# Mutational analysis of a minibinder against a putative metal-dependent hydrolase

A glycine set within a helix, with no side chain to cover the backbone, distinguished the site examined on this target, a putative metal-dependent hydrolase from Acidobacteriota. The surrounding helical surface mixed alanines with larger nonpolar, polar and charged residues.

Target sequence: MSADPRYPVGRFERPKTCTVAERADRIATLAALPGELRALIEPLDAAALERRYRPEGWTVRQLVHHLADSHLNAYIRTKFCLAEDTPTVKTYDEAVWAKMPDYNAPVDISLVLLDGLHQRWVALLRALPEASFQRAVRHPEWGLMPLDHLLAQYAWHSRHHTAHIRAALAS

Starting sequence of the 79-residue minibinder: GVLEKEASLKEISKEVIRELLSRHKRSMKAKIRYEGEEIPVYAYIIPFYVEGKNYVEINFFQRDPNGVTKIARITVKLN

Modelled complex:
């Protein structure tokens, strides 16, 4: 693993190929995330929720809320990818969102949101024909991204932030 | 790592599953039997619908001091 605490599972790298098996595994990662997150978070006290994964990083509480925000955006990007011809992705400033008042709310509201969101998102992804995964979005930073790459990105993102939470709890 | 050996699951009744879902809950603490030993787990349920039938996929996570590992997955038909 990287020595950089910001990237405990490494930086996202766009896959050169996307096999059927790799796709299924990434979808399974998305399916498992809400339960994995609940298992990590539900036994925690208030002090543990305020631990940071690194000195200037987000707290556990912020990481949970960020996962919800990020994956709401990812789900909508998935829908636009399927509904439009190569739509441009709307980006957002994650640090600005993390300072909004709803990041002070109990983490359960985001855990509940992720339950429904991931159930619906996974159901959609598993029902798609093969050709759908070649549809793409245009990302201002990443350029042309097929749905398979978007899927790979959010499977990585799920592991990325659960690794941050684990790091915060191990400190 | 994920446990790949077959586990003897302590049966979670359909009534318990239906009650969790009616209260909009998705998780519970449980025990499953693995090679004669009961292991404490965290069970997460994912409802889904296929061909007019209601199902639940149950994922089991084992906690240790530094995290969680998904160790098993089963599917239960509710009706």
């Amino acid at each position: 693993m990287s020595a950089d605490p910001r990237y405990p599972v490494g930086r996202f790298e766009r896959p050169k190929t996307c096999t059927v098996a790799e796709r299924a595994d990434r979808i399974a990662t998305l399916a498992a995330l809400p339960g994995e997150l609940r298992a990590l978070i539900e036994p925690l006290d208030a002090a543990a929720l305020e631990r940071r994964y690194r000195p200037e990083g987000w707290t556990v509480r912020q990481l949970v809320h960020h996962l919800a925000d990020s994956h709401l955006n990812a789900y909508i990007r998935t829908k636009f990818c399927l509904a439009e011809d190569t739509p441009t992705v709307k980006t957002y400033d994650e640090a600005v969102w993390a300072k909004m008042p709803d990041y002070n709310a109990p983490v359960d509201i985001s855990l509940v949101l992720l339950d429904g969101l991931h159930q619906r998102w996974v159901a959609l992804l598993r029902a798609l024909p093969e050709a759908s995964f070649q549809r793409a979005v245009r990302h201002p930073e990443w350029g042309l991204m097929p749905l398979d790459h978007l899927l790979a990105q959010y499977a990585w993102h799920s592991r990325h932030h659960t690794a941050h939470i684990r790091a915060a709890l191990a400190s | 790592g994920v446990l790949e050996k077959e586990a003897s699951l302590k049966e979670i009744s359909k009534e318990v599953i239906r009650e969790l879902l009616s209260r909009h809950k998705r998780s519970m603490k449980a025990k499953i039997r693995y090679e004669g030993e009961e292991i404490p787990v965290y069970a997460y349920i994912i409802p889904f619908y296929v061909e007019g039938k209601n199902y639940v996929e149950i994922n089991f996570f084992q906690r240790d001091p530094n995290g969680v590992t998904k160790i098993a997955r089963i599917t239960v038909k509710l009706n």

All structures and changes in binding were computed, and none was measured. Each trial mutated the best design so far, called the incumbent, and was compared with it. Mutations always refer to the binder.

Trial 1. Gly67Asn was predicted to be neutral. It gave a flexible loop position a small polar side chain, but neither the starting design nor the variant could be placed reliably on the target, so their contacts could not be compared. The starting design remained the incumbent.

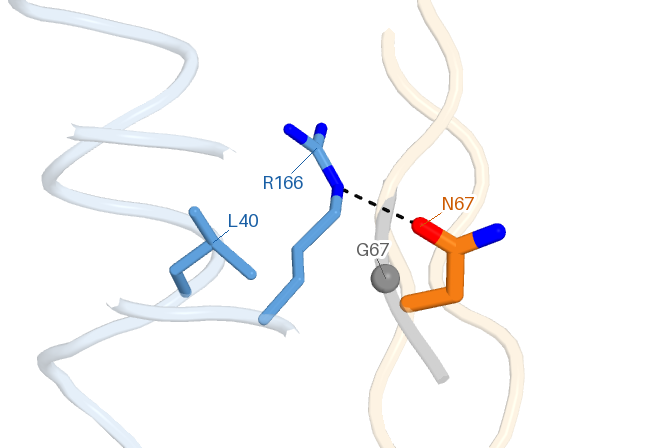
Gly67Asn near target Leu40 and Arg166, with the old residue in gray, the new in orange and the target residues in blue. The close-ups each come from a single predicted structure, whose polar contacts are dashed; the text counts only contacts that most of the models share.

Trial 2. Tyr44Leu was predicted to weaken binding and was dropped. The second strand lost an aromatic ring and a hydroxyl in exchange for a smaller aliphatic group. The binding arrangement remained uncertain, so no particular contact accounted for the decline.

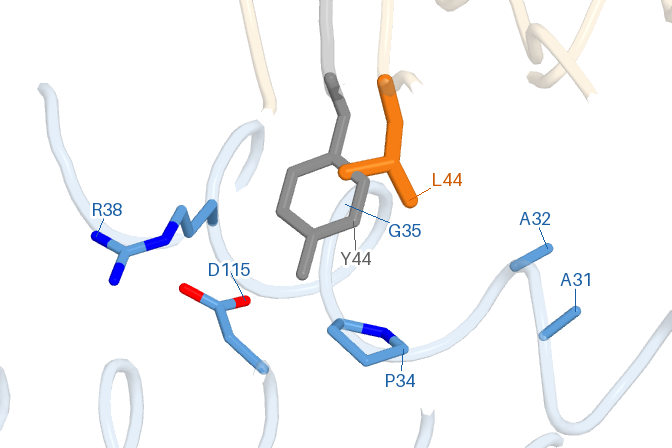
Tyr44Leu with target Pro34, Gly35, Arg38 and Asp115.

Trial 3. Ile46Lys + Phe61Tyr underperformed in silico and was not kept. The pair put a positive charge on the second strand and a hydroxyl on the third. Making these hydrophobic positions more polar may have been costly, although there was no dependable complex in which to check.

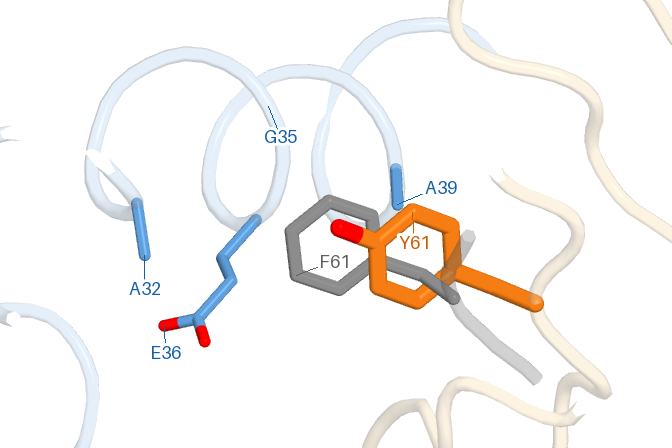
Phe61Tyr with target Ala32, Gly35, Glu36 and Ala39.

Trial 4. Arg63Tyr + Val68Met was predicted to be deleterious. An aromatic ring replaced a charge on the third strand, and a long, flexible side chain replaced a compact one on the fourth. The binder still had no well-defined position, and the incumbent stood.

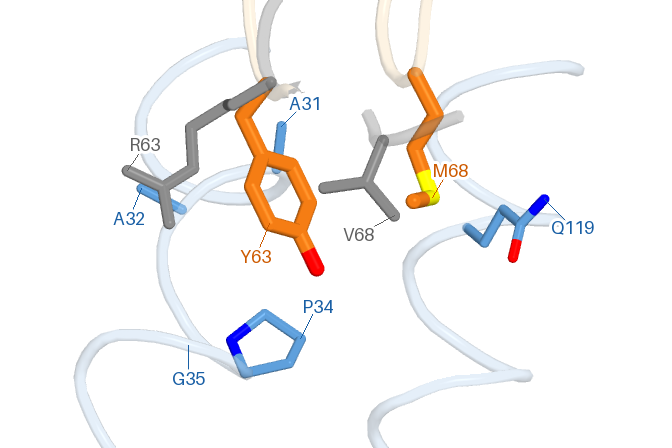
Arg63Tyr + Val68Met near target Ala31, Pro34, Gly35 and Gln119, with the old binder superposed on the new placement.

Trial 5. With Arg63Phe + Gly67Tyr, the binder was predicted to bind more weakly. Aromatic rings on the third strand and the following loop offered more surface to bury, yet no reliable interface emerged. Both mutations were discarded.

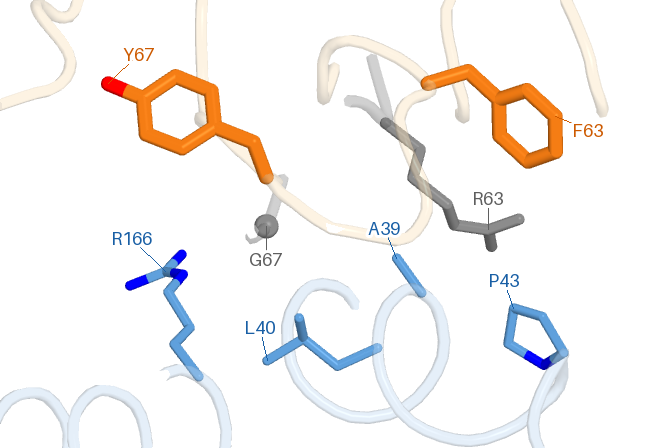
Arg63Phe + Gly67Tyr with target Ala39, Leu40, Pro43 and Arg166.

Trial 6. Arg63Trp + Val68Leu underperformed the incumbent in silico and was set aside. It added hydrophobic bulk to the third and fourth strands without settling the binder's orientation. Every aromatic tried at position 63 had thus been part of a poorer design, though always alongside another mutation.

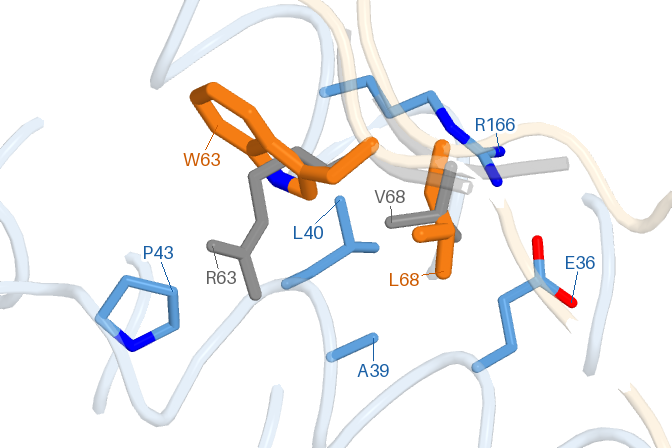
Arg63Trp + Val68Leu with target Glu36, Ala39, Leu40 and Arg166.

Trial 7. Tyr44Lys + Arg63Met was predicted to weaken binding. In effect, the pair moved a positive charge from the third strand to the second while removing an aromatic ring. The modelled complex was too uncertain to explain the result, and the starting design was retained.

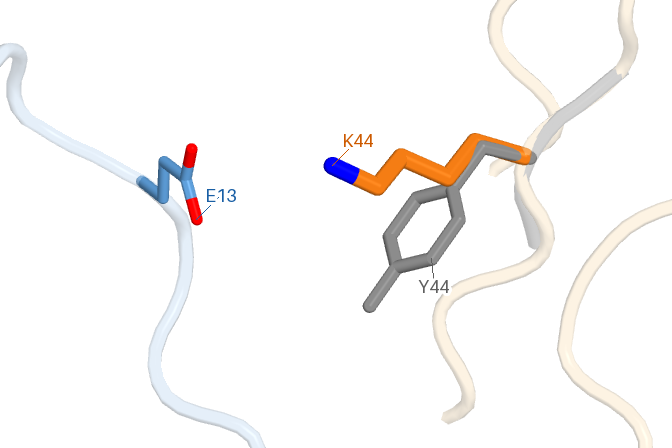
Tyr44Lys near target Glu13, with the old binder superposed on the new placement.

Trial 8. Arg26Leu + Ala30Met was predicted to strengthen binding greatly, and the variant became the incumbent. The binder now adopted a well-defined position, in which Leu26, in a loop, rested against target Asp115. Met30, on the first strand, made no consistent contact with the target. Leucine may have been easier to bury there than a long, charged arginine, even beside an acidic residue. However, the mutations were not tested separately, and Met30 could have contributed through the binder's fold.

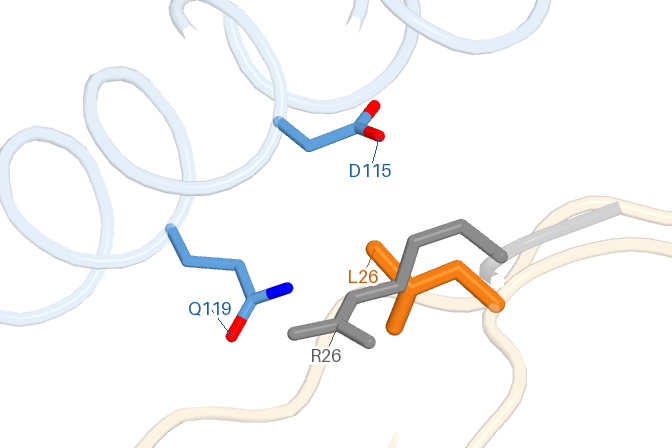
Arg26Leu with target Asp115 and Gln119.

Trial 9. Met28Glu + Tyr42Leu was predicted to be deleterious and was rejected. Met28, on the first strand, had made no lasting target contact, whereas Glu28 brought a negative charge close to target Glu42. Tyr42, on the second strand, had lain against target Arg38 and Ala39, but leucine only grazed Ala39. Elsewhere, binder Leu26 shifted from target Asp115 to Ala39, and binder Ile46 lost target Val122. Charge repulsion and altered packing were both plausible causes.

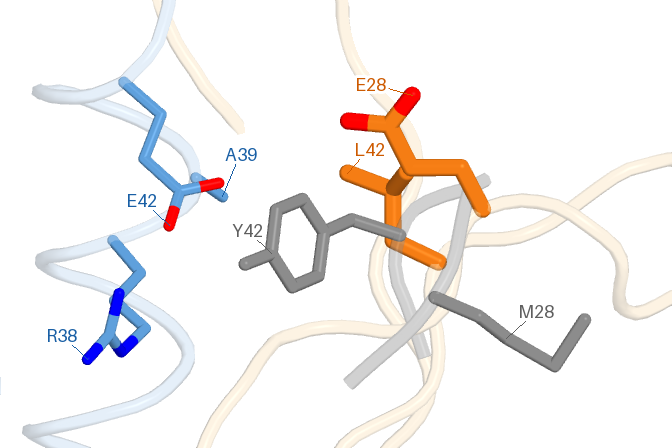
Met28Glu + Tyr42Leu with target Arg38, Ala39 and Glu42.

Trial 10. The Ile46Lys + Arg63Val variant was predicted to bind far more weakly, and the incumbent stood. Ile46 had nestled against target Ala31, Gln119 and Val122, while Arg63 had only brushed Ala39. After mutation, the binder could no longer be placed with confidence. A lysine on that largely nonpolar patch would probably shed water without gaining a countercharge. This reading also fitted trial 3, although neither trial isolated Ile46Lys.

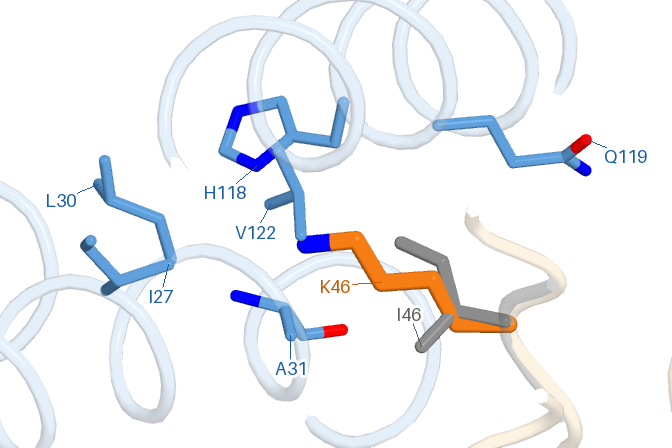
Ile46Lys near target Ala31, His118, Gln119 and Val122, with the variant superposed on the earlier design's placement.

Trial 11. Tyr44Trp + Phe61Val underperformed severely in silico and was discarded. Tyr44 had covered target Pro34, Gly35 and Asp115 and formed a hydrogen bond to the aspartate, while Phe61 had lain across target Gly35, Glu36 and Ala39. The variant had no reliable binding arrangement. Glycine lets flat rings approach a helix closely, and the original aromatics appeared to exploit that opening. Tryptophan is larger and lacks the hydroxyl, and valine has less reach, so either could have spoiled the fit.

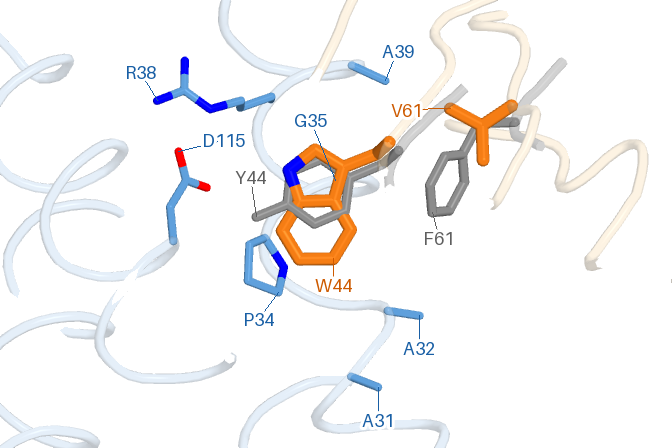
Tyr44Trp + Phe61Val with target Pro34, Gly35, Ala39 and Asp115.

Trial 12. Leu26Met left predicted binding essentially unchanged. Methionine preserved the loop's contact with target Asp115 and also reached Gln119, to no evident advantage. The position seemed to accept either medium-sized nonpolar side chain, and Leu26 was kept.

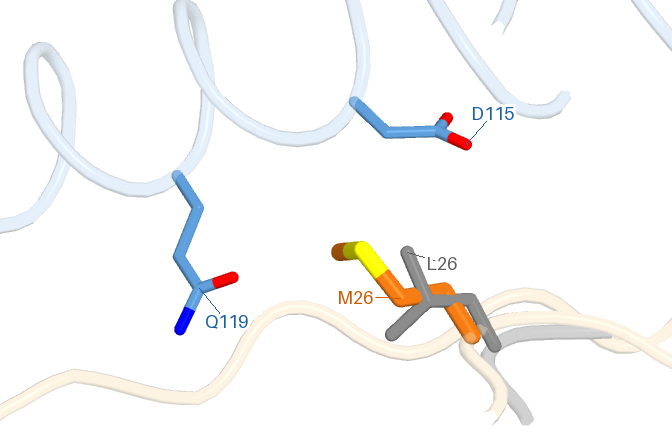
Leu26Met with target Asp115 and Gln119.

Trial 13. Pro47Val was predicted to be beneficial and was carried forward. Proline, in the second strand, had simply leaned on target Gln119. Valine formed a backbone hydrogen bond to that residue, and the backbone of binder Ile45 gained one as well. Proline lacks an amide hydrogen and restricts strand geometry, so its replacement probably freed this stretch of backbone to pair with the glutamine.

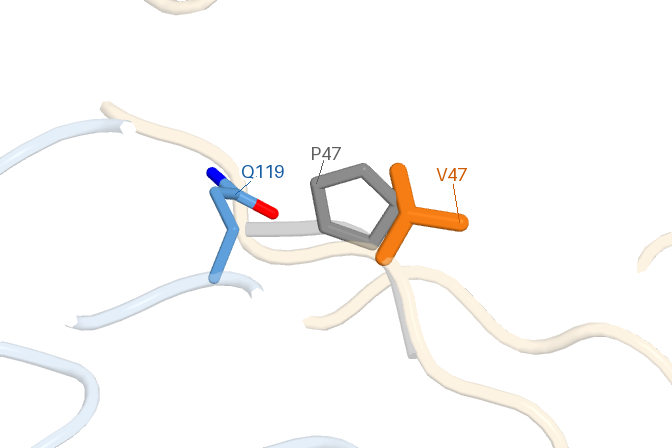
Pro47Val with target Gln119.

Trial 14. Ile45Met + Glu57Asp was predicted to weaken binding sharply and was not adopted. Position 45 retained its backbone hydrogen bond to target Gln119, and position 57, on the third strand, retained its salt bridge to target Arg126. The contacts therefore did not explain the loss. Both new residues generally favor strands less than those they replaced, which may have unsettled the sheet.

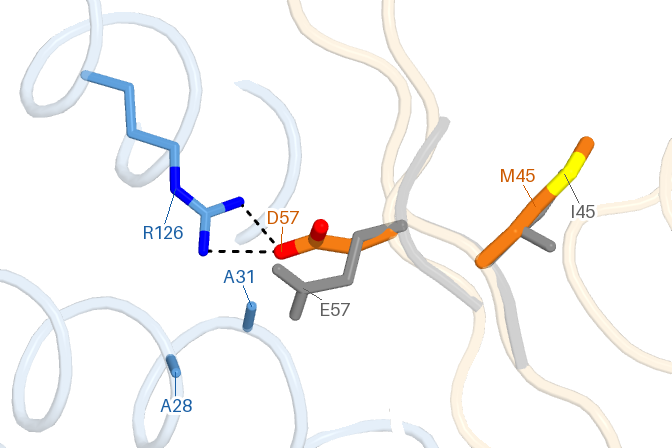
Ile45Met + Glu57Asp with target Ala28, Ala31 and Arg126.

Trial 15. Tyr42Leu + Arg63Ile outperformed the incumbent in silico and replaced it. Position 42 went from contacting target Arg38 and Ala39 to contacting Gly35 and Ala39. Arg63 had only skimmed target Ala39 and Pro43, whereas Ile63 sat against Ala39. The aliphatic side chains plausibly suited the alanine's small nonpolar surface. Since Tyr42Leu and other hydrophobic residues at position 63 had appeared in poorer designs, the gain may have depended on this pairing or on the mutations already adopted.

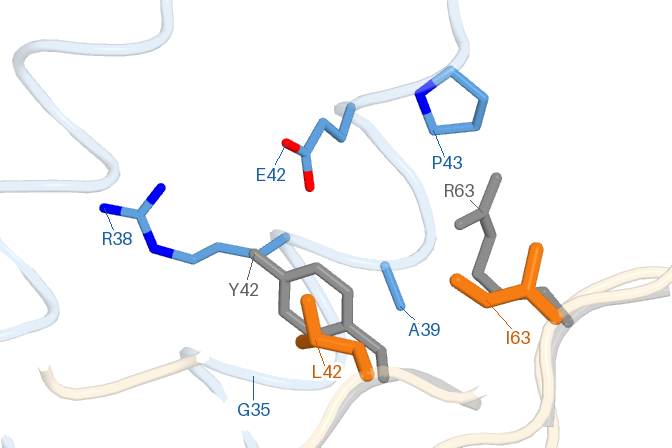
Tyr42Leu + Arg63Ile with target Gly35, Arg38, Ala39 and Pro43.

Trial 16. Lys29Arg + Asp64Ser was predicted to be neutral, leaving the incumbent in place. On the first strand, Arg29 turned a marginal contact with target Glu42 into a salt bridge, while loop position 64 had no stable target contact before or after. Binder Leu42 and Asn59 gained packing against target Arg38 and Ala32, respectively. However, binder Ile63 lost target Ala39, and binder Arg73 approached the similarly charged target Arg126. The gains and losses apparently cancelled.

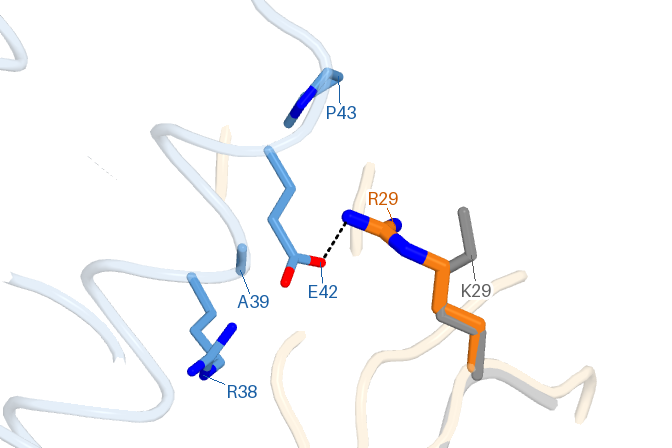
Lys29Arg with target Arg38, Ala39, Glu42 and Pro43.

Trial 17. Phe61Arg was predicted to be strongly deleterious and was rejected. The ring had rested on target Ala32, Gly35 and Glu36, and with arginine the binder lost its defined position. Any attraction to Glu36 apparently could not make up for the loss of a flat, nonpolar face against the helix. This single mutation also suggested that replacing Phe61 had contributed in trials 3 and 11.

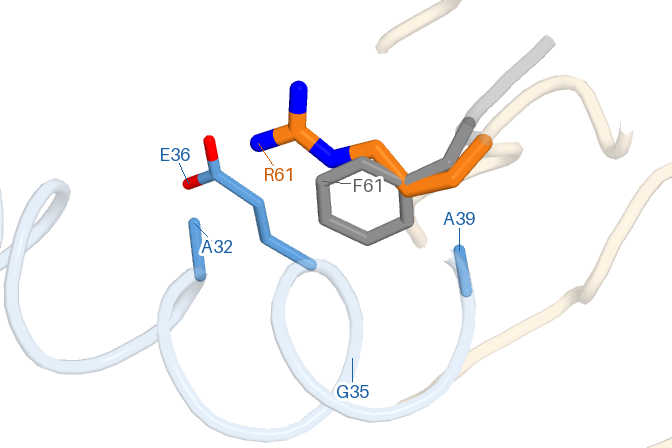
Phe61Arg with target Ala32, Gly35, Glu36 and Ala39.

Trial 18. With Ile45Leu, the binder was predicted to bind more weakly, so isoleucine was retained. The backbone hydrogen bond to target Gln119 persisted, and the contacts offered no explanation. Leucine, like the methionine of trial 14, lacks isoleucine's β-branching, which may have helped to hold the strand in shape.

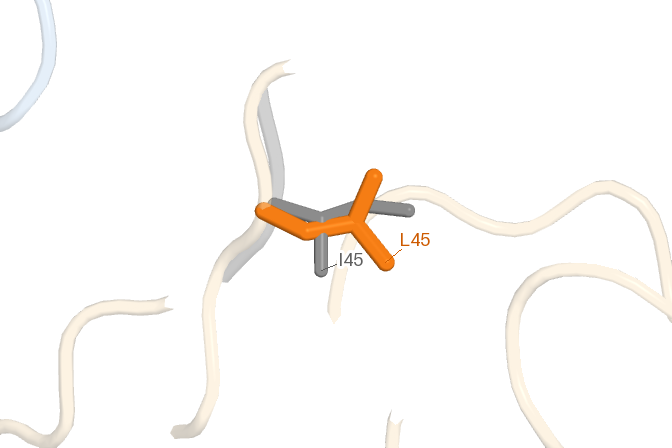
Ile45Leu, with no target residue near enough to be drawn.

The best design overall came from trial 15 and carried Arg26Leu + Ala30Met + Tyr42Leu + Pro47Val + Arg63Ile. It was predicted to bind far more tightly than the starting design, and its interface was modelled with confidence.

Final sequence: GVLEKEASLKEISKEVIRELLSRHKLSMKMKIRYEGEEIPVLAYIIVFYVEGKNYVEINFFQIDPNGVTKIARITVKLN

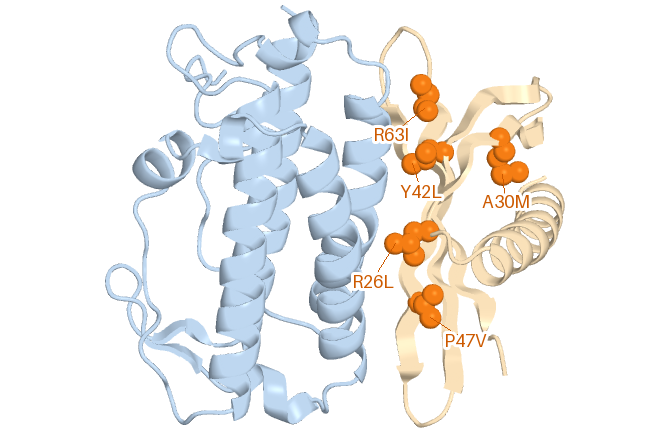
The whole final complex, with the target in pale blue, the binder in pale orange and the side chains that differ from the start as orange spheres.

Overall, the predictions favored a largely nonpolar sheet laid across the target's helices. At its center, binder Tyr44 and Phe61 set aromatic rings against target Gly35, with the tyrosine also hydrogen bonded to Asp115, while binder Ile46 covered target Ala31, Gln119 and Val122. Medium-sized nonpolar side chains suited the flanks: leucine or methionine at binder position 26 beside target Asp115, and the binder's Leu42 and Ile63 together around target Ala39. Target Gln119 was engaged by the binder's backbone, with β-branched residues preferred at positions 45 and 47.

Other contacts in the final model were not tested individually. Binder Glu57 formed a salt bridge with target Arg126, against which binder Phe48 and Val50 also lay. Binder Val68 met target Ala39 and Leu40 and made a backbone hydrogen bond to Arg166, and binder Arg73 rested on target Ala28.

The predictions disfavored proline at binder position 47, arginine at 61, and leucine at 44 or 45. Paired mutations also argued, less conclusively, against lysine at 46, aromatics at 63, aspartate at 57 and a negative charge at 28 near target Glu42. Above all, they favored keeping flat rings over the target's glycine, charge off its nonpolar patches, and a strand backbone available to its glutamine.